Design review of a nanobody against a bacterial Hsp20 family protein

The target was an Hsp20/alpha crystallin family protein from a Bryobacteraceae bacterium, a member of the small heat shock protein family. The site comprised two stretches of strand and the loops beside them.

Target sequence: MTVFLFSAPRQVAEWSPAVDIYRTVNGWILKFDLAGVRLEDVHVHFGKRCVKLSGVRRDSMLEDFCTHYSMEITYSRFERTVDLPEDLDAVKSRLEYQDGILLVRITRREEKTNE

Starting nanobody sequence: QVQLVESGGGLVQAGGSLRLSCAVSGRSLSRGLKGWFRQAPGKEREFVAGINGADGTTYVADSAKGRFTISRDNAKNSVYLQMDSLKPEDTALYYCAAGVPVEGYNPSDLGLYIYWGQGTQVTVSS

In silico complex, binder last:
């Protein structure tokens, strides 16, 4: 039996979602594992050189006649910051969410001609 | 699955008004980004107006500023576009779109809107 001496919840986000980062020809793809997260509870912040994902994963199981036996899934606030090696001021973003996966597709905007 | 259904389009004379409605069903996105876009034949889809669901901040494209107003009703999970002083160049297929709460964004960026409706036609005759 593994017992944590500090069972109190952590003050900040207790969960940092896993992320895969792909470099593409014209930018980036960030793939976040948000299993069990409702899309309405997700917040995306685009900073100068980063993308910050935050929100809460809610436990929807409300059962009156059970006790916790073994609990491994973190149902709490989450936060993940992804730093990128280039400025994001001149990019377009596309968000897709399916099966608990959030894709953030970042592409450089085409350079405009003088017109 | 989230569905967006637009209504309120139609034929209207120049100078007239229309009110478009967008009902969001399936799962609530009341705090998320909502927007209206339009696409005329032979043109790219363009931003018309948007509203940030978290704080209610609204954005209106320059071509519609002073004429169009976006609003919402969170209890009905609905978004509205009031279009006044309509011009023939406003003729287009109007789309409702929705996304998550986003900061540090350009509201005209199509890619920030995850769900899209099928569109409602607005035709403005001269």
């Amino acid at each position: 039996m593994t017992v944590f001496l500090f069972s109190a919840p952590r003050q900040v986000a207790e969960w940092s979602p896993a992320v895969d980062i792909y470099r593409t020809v014209n930018g980036w793809i960030l793939k976040f594992d948000l299993a069990g997260v409702r899309l309405e509870d997700v917040h995306v912040h685009f900073g100068k050189r980063c993308v910050k994902l935050s929100g809460v994963r809610r436990d929807s199981m409300l059962e009156d006649f059970c006790t916790h036996y073994s609990m491994e899934i973190t149902y709490s606030r989450f936060e993940r910051t992804v730093d990128l090696p280039e400025d994001l001021d001149a990019v377009k973003s596309r968000l897709e969410y399916q099966d608990g996966i959030l894709l953030v597709r970042i592409t450089r905007r085409e350079e405009k001609t003088n017109e | 699955q989230v569905q967006l259904v637009e209504s309120g389009g139609g034929l209207v004379q120049a100078g007239g008004s229309l009110r478009l409605s967008c009902a969001v069903s399936g799962r609530s996105l009341s705090r998320g980004l909502k927007g209206w876009f339009r696409q005329a034949p032979g043109k790219e889809r363009e931003f018309v107006a948007g509203i940030n669901g978290a704080d209610g901040t609204t954005y209106v494209a320059d071509s519609a500023k002073g004429r169009f107003t976006i609003s919402r009703d969170n209890a009905k999970n609905s978004v509205y576009l009031q279009m006044d002083s309509l011009k023939p160049e406003d003729t287009a297929l109007y789309y409702c779109a929705a996304g998550v709460p986003v900061e540090g964004y350009n509201p005209s960026d199509l890619g920030l809107y995850i769900y899209w409706g099928q569109g409602t036609q607005v035709t403005v005759s001269s």

Residues are numbered sequentially along each chain, not by an antibody scheme. All structures and binding effects described here came from prediction, and none from measurement.

In the starting model, the binder's CDR3 bridged the target strands V42 to F46 and V91 to Y97. The binder's P101 and E103 made backbone hydrogen bonds to the first, and G111 to the second, while V100, V102, L112, I114 and Y115 covered a hydrophobic surface that included the target's L39, F46 and L95. CDR1 lay beside the target's R38 to E40. Every mutation below was in the binder, and the starting design was the initial running best.

With G104F, D109Y and I114V in place, the binder appeared to underperform the running best by far in the prediction. G104 had grazed the target's F46, D109 had lain against its K92 and bonded to its S93 backbone, and I114 had covered its L39 and L95. No reliable pose emerged, so the damage could not be located.

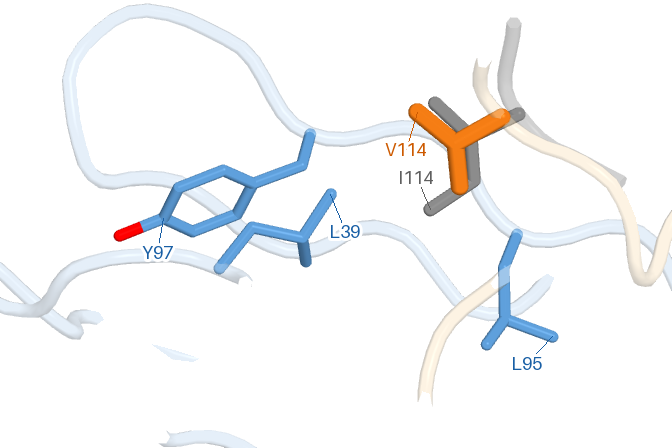
I114V beside target L39, L95 and Y97, with the old side chain gray, the new one orange and the target's residues blue. In every panel, a dashed line is a polar contact in that particular model; the text counts only contacts that most of the models share.

For V100P, E103S and L112I, the computed verdict was strongly beneficial, and this variant became the running best. P100 kept the contact with the target's L39 and reached L95. S103 preserved the backbone bonds to the target's V44 and F46 and hydrogen-bonded to both H43 and H45, where glutamate had bonded only to H45. Proline may have stiffened the loop while the short hydroxyl suited the histidines, though neither was tested alone. The gain came even though I112 packed less than leucine had and the binder's D109 left the target's K92 and S93.

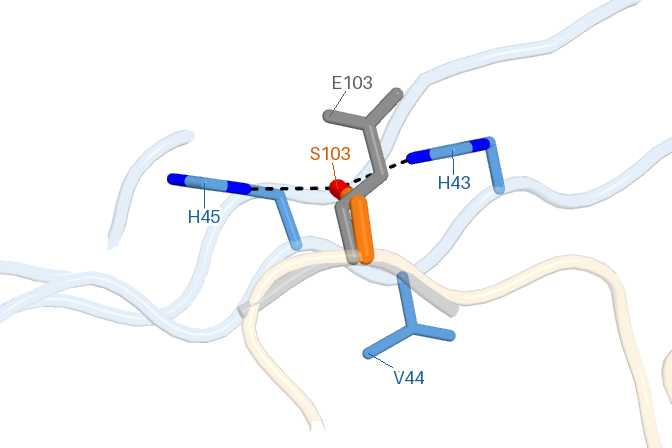
E103S with target H43, V44 and H45.

Incorporating S30K and P101N was predicted to boost affinity, and both were carried forward. In CDR1, K30 made a backbone hydrogen bond to the target's E40, which serine had only brushed, and the neighbouring R31 gained a salt bridge to E40, despite approaching the target's R38. N101 kept the backbone bond to the target's V44 and added one to V42. Unlike proline, asparagine has a backbone NH to donate, which plausibly extended the strand pairing.

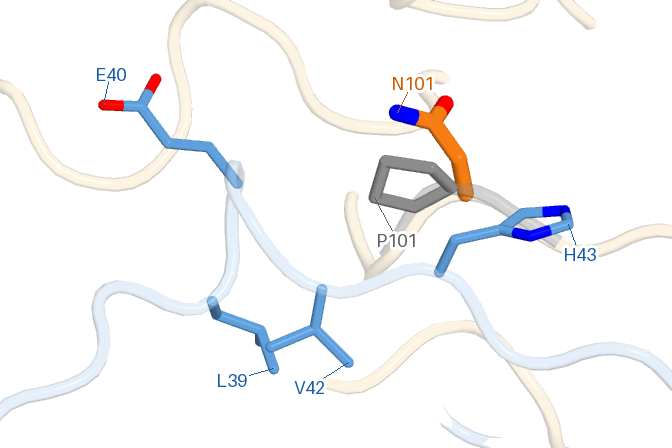
P101N with target L39, E40, V42 and H43.

For modelled binding to the target, S103P, Y105W and G111S together were severely detrimental. No dependable pose was found. Proline removed the backbone NH at position 103, a likely problem for pairing with the target's V44 and F46. However, Y105 had packed on the target's F46 and S93 and bonded to the S93 backbone, and G111 had paired with its L95, so any of the mutations could have contributed.

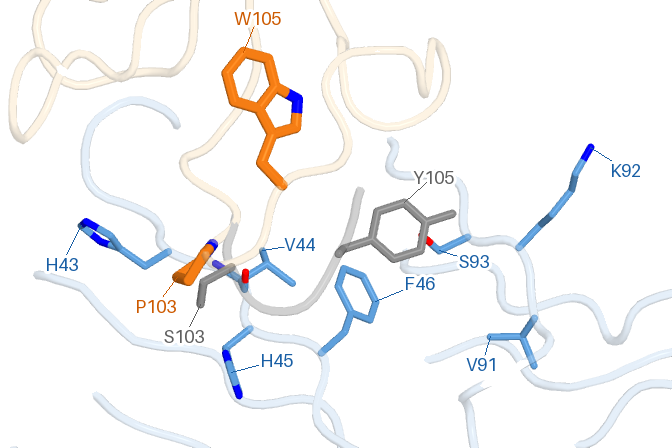
S103P and Y105W with target H43 to F46 and V91 to S93.

The R31F and G111R mutations compromised predicted affinity. F31 retained packing and a backbone bond with the target's E40, but could not form arginine's salt bridges to E40 and D41. R111 kept the backbone bond to the target's L95 and packed on K92 and R94, placing a positive charge beside K92. Lost attraction and added repulsion were both plausible causes.

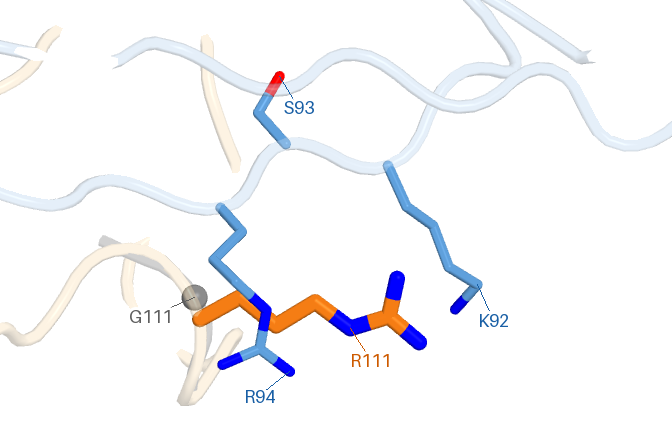
G111R with target K92, S93 and R94.

Versus the running best, the N101R, S103R and I114L variant was predicted to be much the weaker binder. R101 lost the backbone bond to the target's V42, R103 lost the hydrogen bond to H43, and L114 no longer reached L39. The binder's K30 and R31 also lost their backbone bonds to the target's E40. The long arginines may have disturbed the alignment of the loop along the strand.

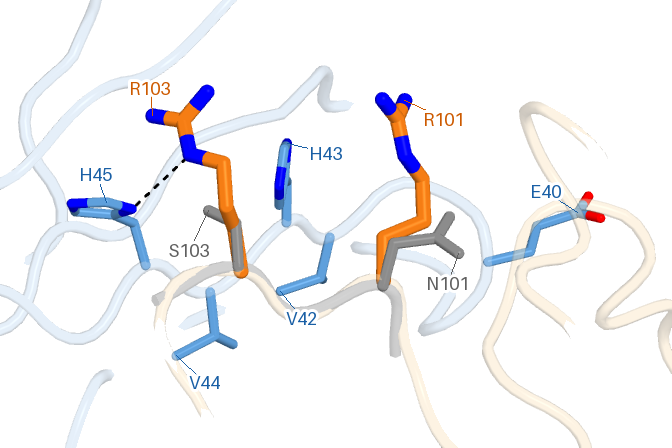
S103R and N101R with target E40 and V42 to H45.

With S28T, L29I and S103N in place, the modelled binder fell short of the running best. T28 packed on the target's R38 and paired with the E40 backbone, and I29 packed on L39, where both earlier residues had only skimmed E40. N103 kept serine's hydrogen bonds and added packing on the target's H43 and H45. These fuller contacts did not explain the loss.

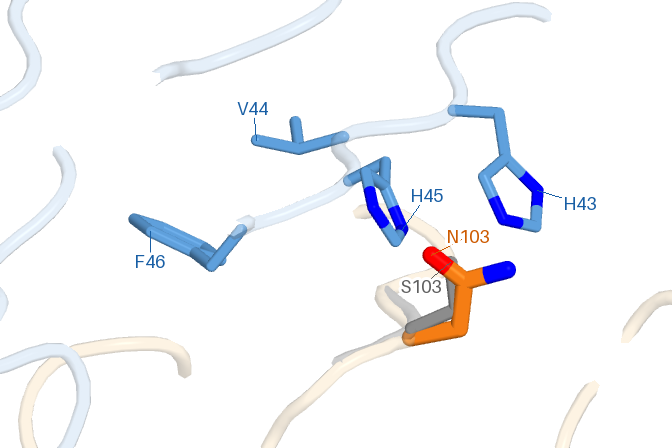
S103N with target H43, V44, H45 and F46.

The computed verdict on R31K, P100R and V102H was strongly detrimental. The variant had no trustworthy pose. P100 had sat against the target's L39, V42 and L95, and V102 against its F46, so charged or polar replacements probably suited those hydrophobic surroundings poorly. K31 kept a positive charge, but its effect could not be separated.

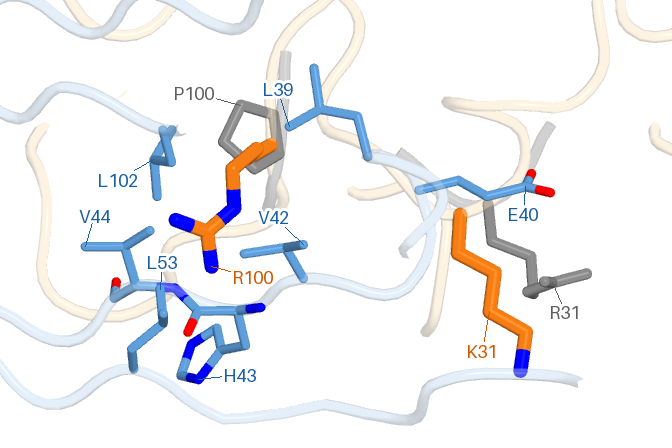
P100R and R31K laid onto the earlier design's pose, with target L39, E40, V42 to V44, L53 and L102.

Incorporating P100K, G104S and Y105E was expected to reduce affinity sharply. The pose shifted. K100 only grazed the target's L39, giving up proline's packing, while S104 stayed as peripheral as glycine. E105 left the target's S93 for H45 to K48, and the binder's K30 and R31 lost their backbone bonds to the target's E40. As before, a positive charge at position 100 seemed a poor match for the hydrophobic patch.

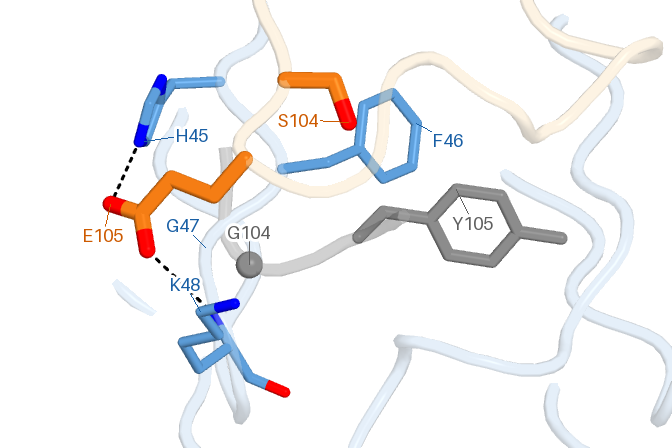
Y105E and G104S with target H45 to K48, the old binder laid onto the new pose.

For predicted binding, S28A, L29M and K30Y were neutral, and the running best stood. A28 touched the target's E40 as lightly as serine had, and M29 added packing on L39 and E40 without evident benefit. Y30 kept the backbone bond to E40, suggesting that this contact did not need lysine.

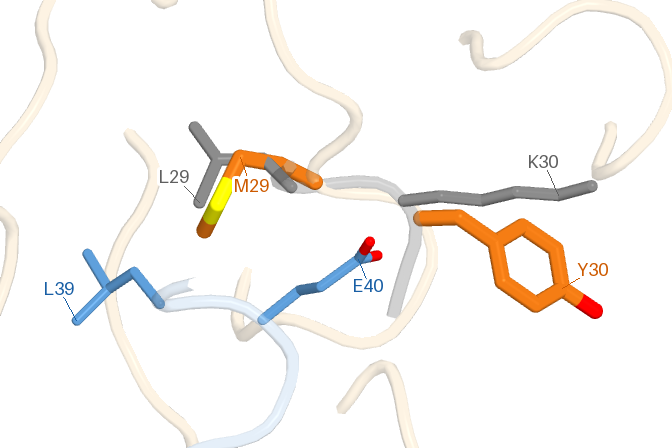
L29M and K30Y with target L39 and E40.

The R27L, Y105P and D109N mutations greatly compromised computed affinity. L27 brushed the target's E40, where arginine had made no steady contact. P105 still touched the target's F46 but lost tyrosine's packing and hydrogen bond at S93. Neutral N109 gave up the salt bridge that the binder's D109 had by then formed with the target's R109. The binder's K30 and R31 again lost their backbone bonds to E40, and new bonds from S28 and N101 apparently did not compensate.

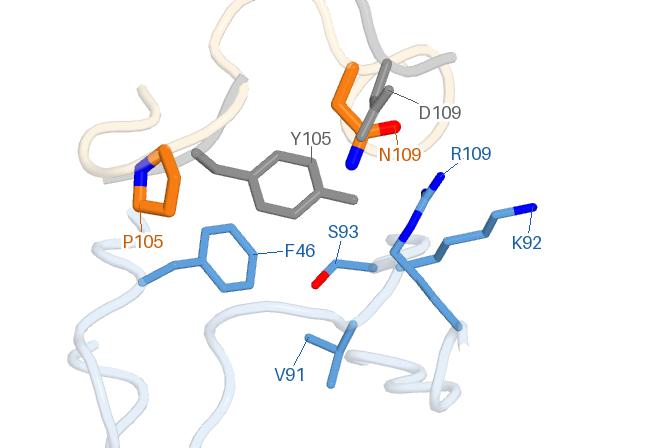
Y105P and D109N with target F46, V91 to S93 and R109.

Versus the running best, the K30I, S103Y and Y105S variant was predicted to bind about equally well, and it was not carried forward. I30 kept the backbone bond to the target's E40. Y103 preserved the strand pairing and the hydrogen bond to H43, and packed on both target histidines. S105 still touched the target's F46 and bonded to the A90 backbone in place of S93. In this combination, position 103 thus accepted a large side chain and position 105 did without a ring.

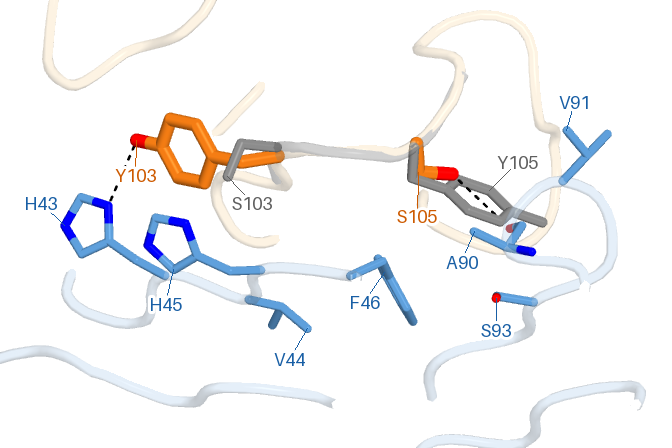
S103Y and Y105S with target H43 to F46, A90, V91 and S93.

With Y105N, I114Y and Y115L in place, the binder was predicted to trail the running best by a wide margin. N105 still touched the target's F46 and bonded to S93. Y114, however, kept only L39 from isoleucine's seat on the target's L39, L95, E96 and Y97, and L115 lost tyrosine's contact with L39. Thinner cover of this patch was a likely cause, although the backbone bonds from the binder's K30 and R31 to E40 also disappeared.

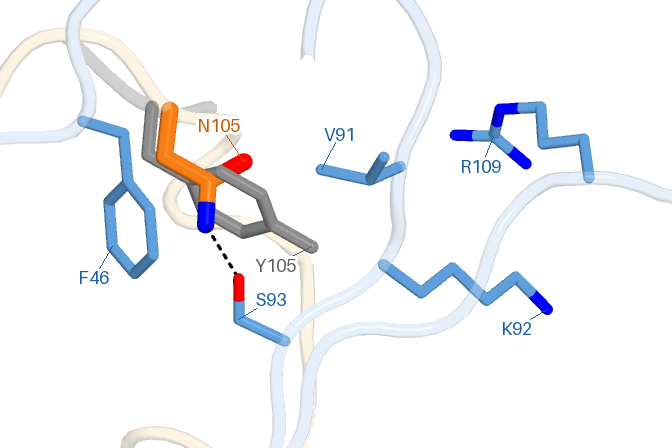
Y105N with target F46, V91 to S93 and R109.

The computed verdict on N101Q, G111L and I112F was heavily detrimental. Q101 kept the backbone bonds to the target's V42 and V44 and added packing on H43. L111 still paired with the target's L95 and lay across K92 to R94, while F112 traded L95 for F46. All three residues were larger and may have crowded the interface, but the contacts showed no clear cause.

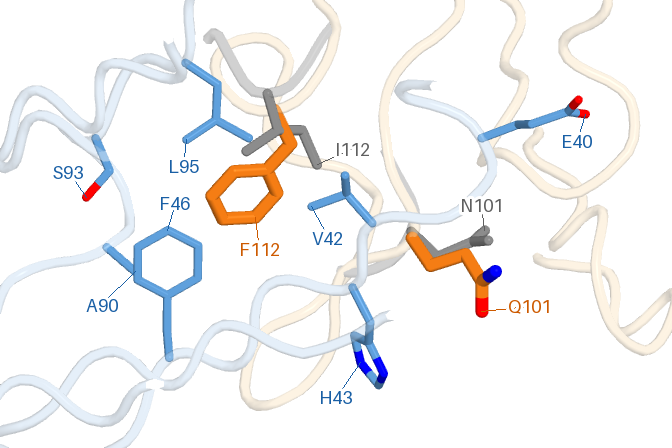
N101Q and I112F with target E40, V42, H43, F46, A90, S93 and L95.

Incorporating K30S, K34L and V102I was predicted to leave affinity essentially unchanged, so the running best was kept. S30 lost the backbone bond to the target's E40, and position 34 made no steady contact with either side chain. I102 added the target's V44 to valine's contact with F46, consistent with room for a slightly larger hydrophobic residue.

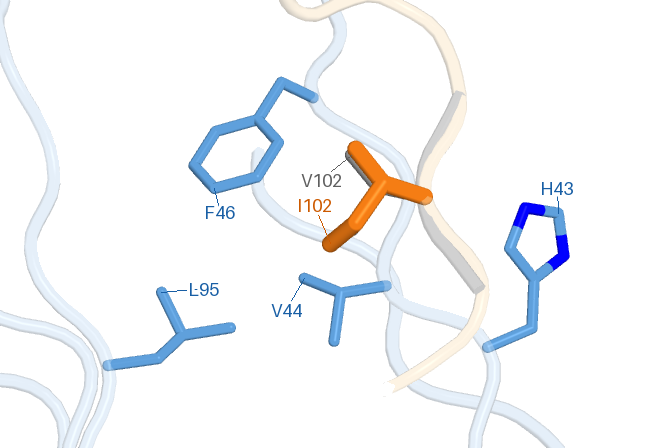
V102I with target H43, V44, F46 and L95.

For modelled binding, K30S, N106D and S108R were beneficial, and the variant became the running best. This time S30 kept the backbone bond to the target's E40. Neither CDR3 position contacted the target steadily before or after, and the binder's V102 lost its packing on the target's F46, so the contacts did not account for the gain. An effect on loop shape or overall charge was possible.

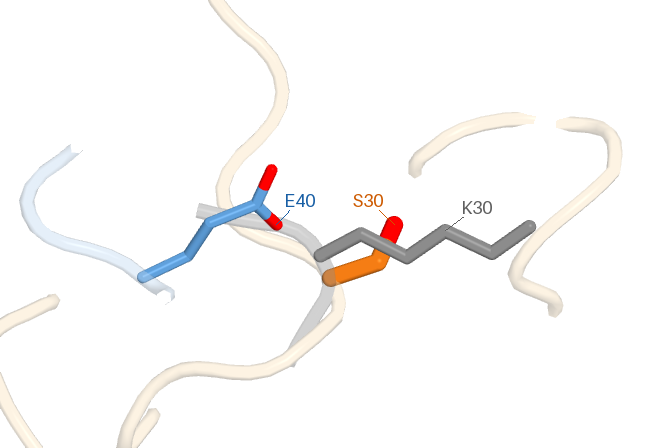
K30S with target E40.

That variant was the best overall and was predicted to bind far better than the start, with a confidently modelled interface. It carried V100P, P101N, E103S, N106D, S108R and L112I, with position 30 back at serine.

Final nanobody sequence: QVQLVESGGGLVQAGGSLRLSCAVSGRSLSRGLKGWFRQAPGKEREFVAGINGADGTTYVADSAKGRFTISRDNAKNSVYLQMDSLKPEDTALYYCAAGPNVSGYDPRDLGIYIYWGQGTQVTVSS

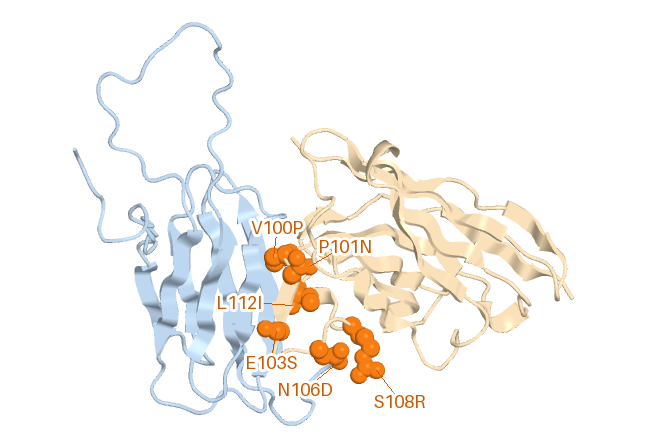
The whole final complex, with the target pale blue, the binder pale orange and side chains that differ from the start as orange spheres.

Overall, the predictions favored a CDR3 whose backbone paired with both target strands, through N101 and S103 to the target's V42, V44 and F46, and through G111 to its L95. Serine at binder position 103 suited the target's H43 and H45, and tyrosine was tolerated in one combination. The target's hydrophobic patch around L39 and L95 was best served by the binder's nonpolar P100, I112 and I114, with Y115 alongside, while Y105 spanned the target's F46 and S93. At the edges, the favored designs matched the binder's R31 to the target's E40 and D41, and the binder's D109 to the target's R109. Position 30 bonded through its backbone and accepted varied side chains.

The predictions argued against positive charge at binder position 100, long side chains at 101, proline at 103 or 105, and replacing R31, D109, G111 or I114. Because mutations always came in groups, these were patterns across variants and not isolated effects, and added contacts did not by themselves signal stronger predicted binding.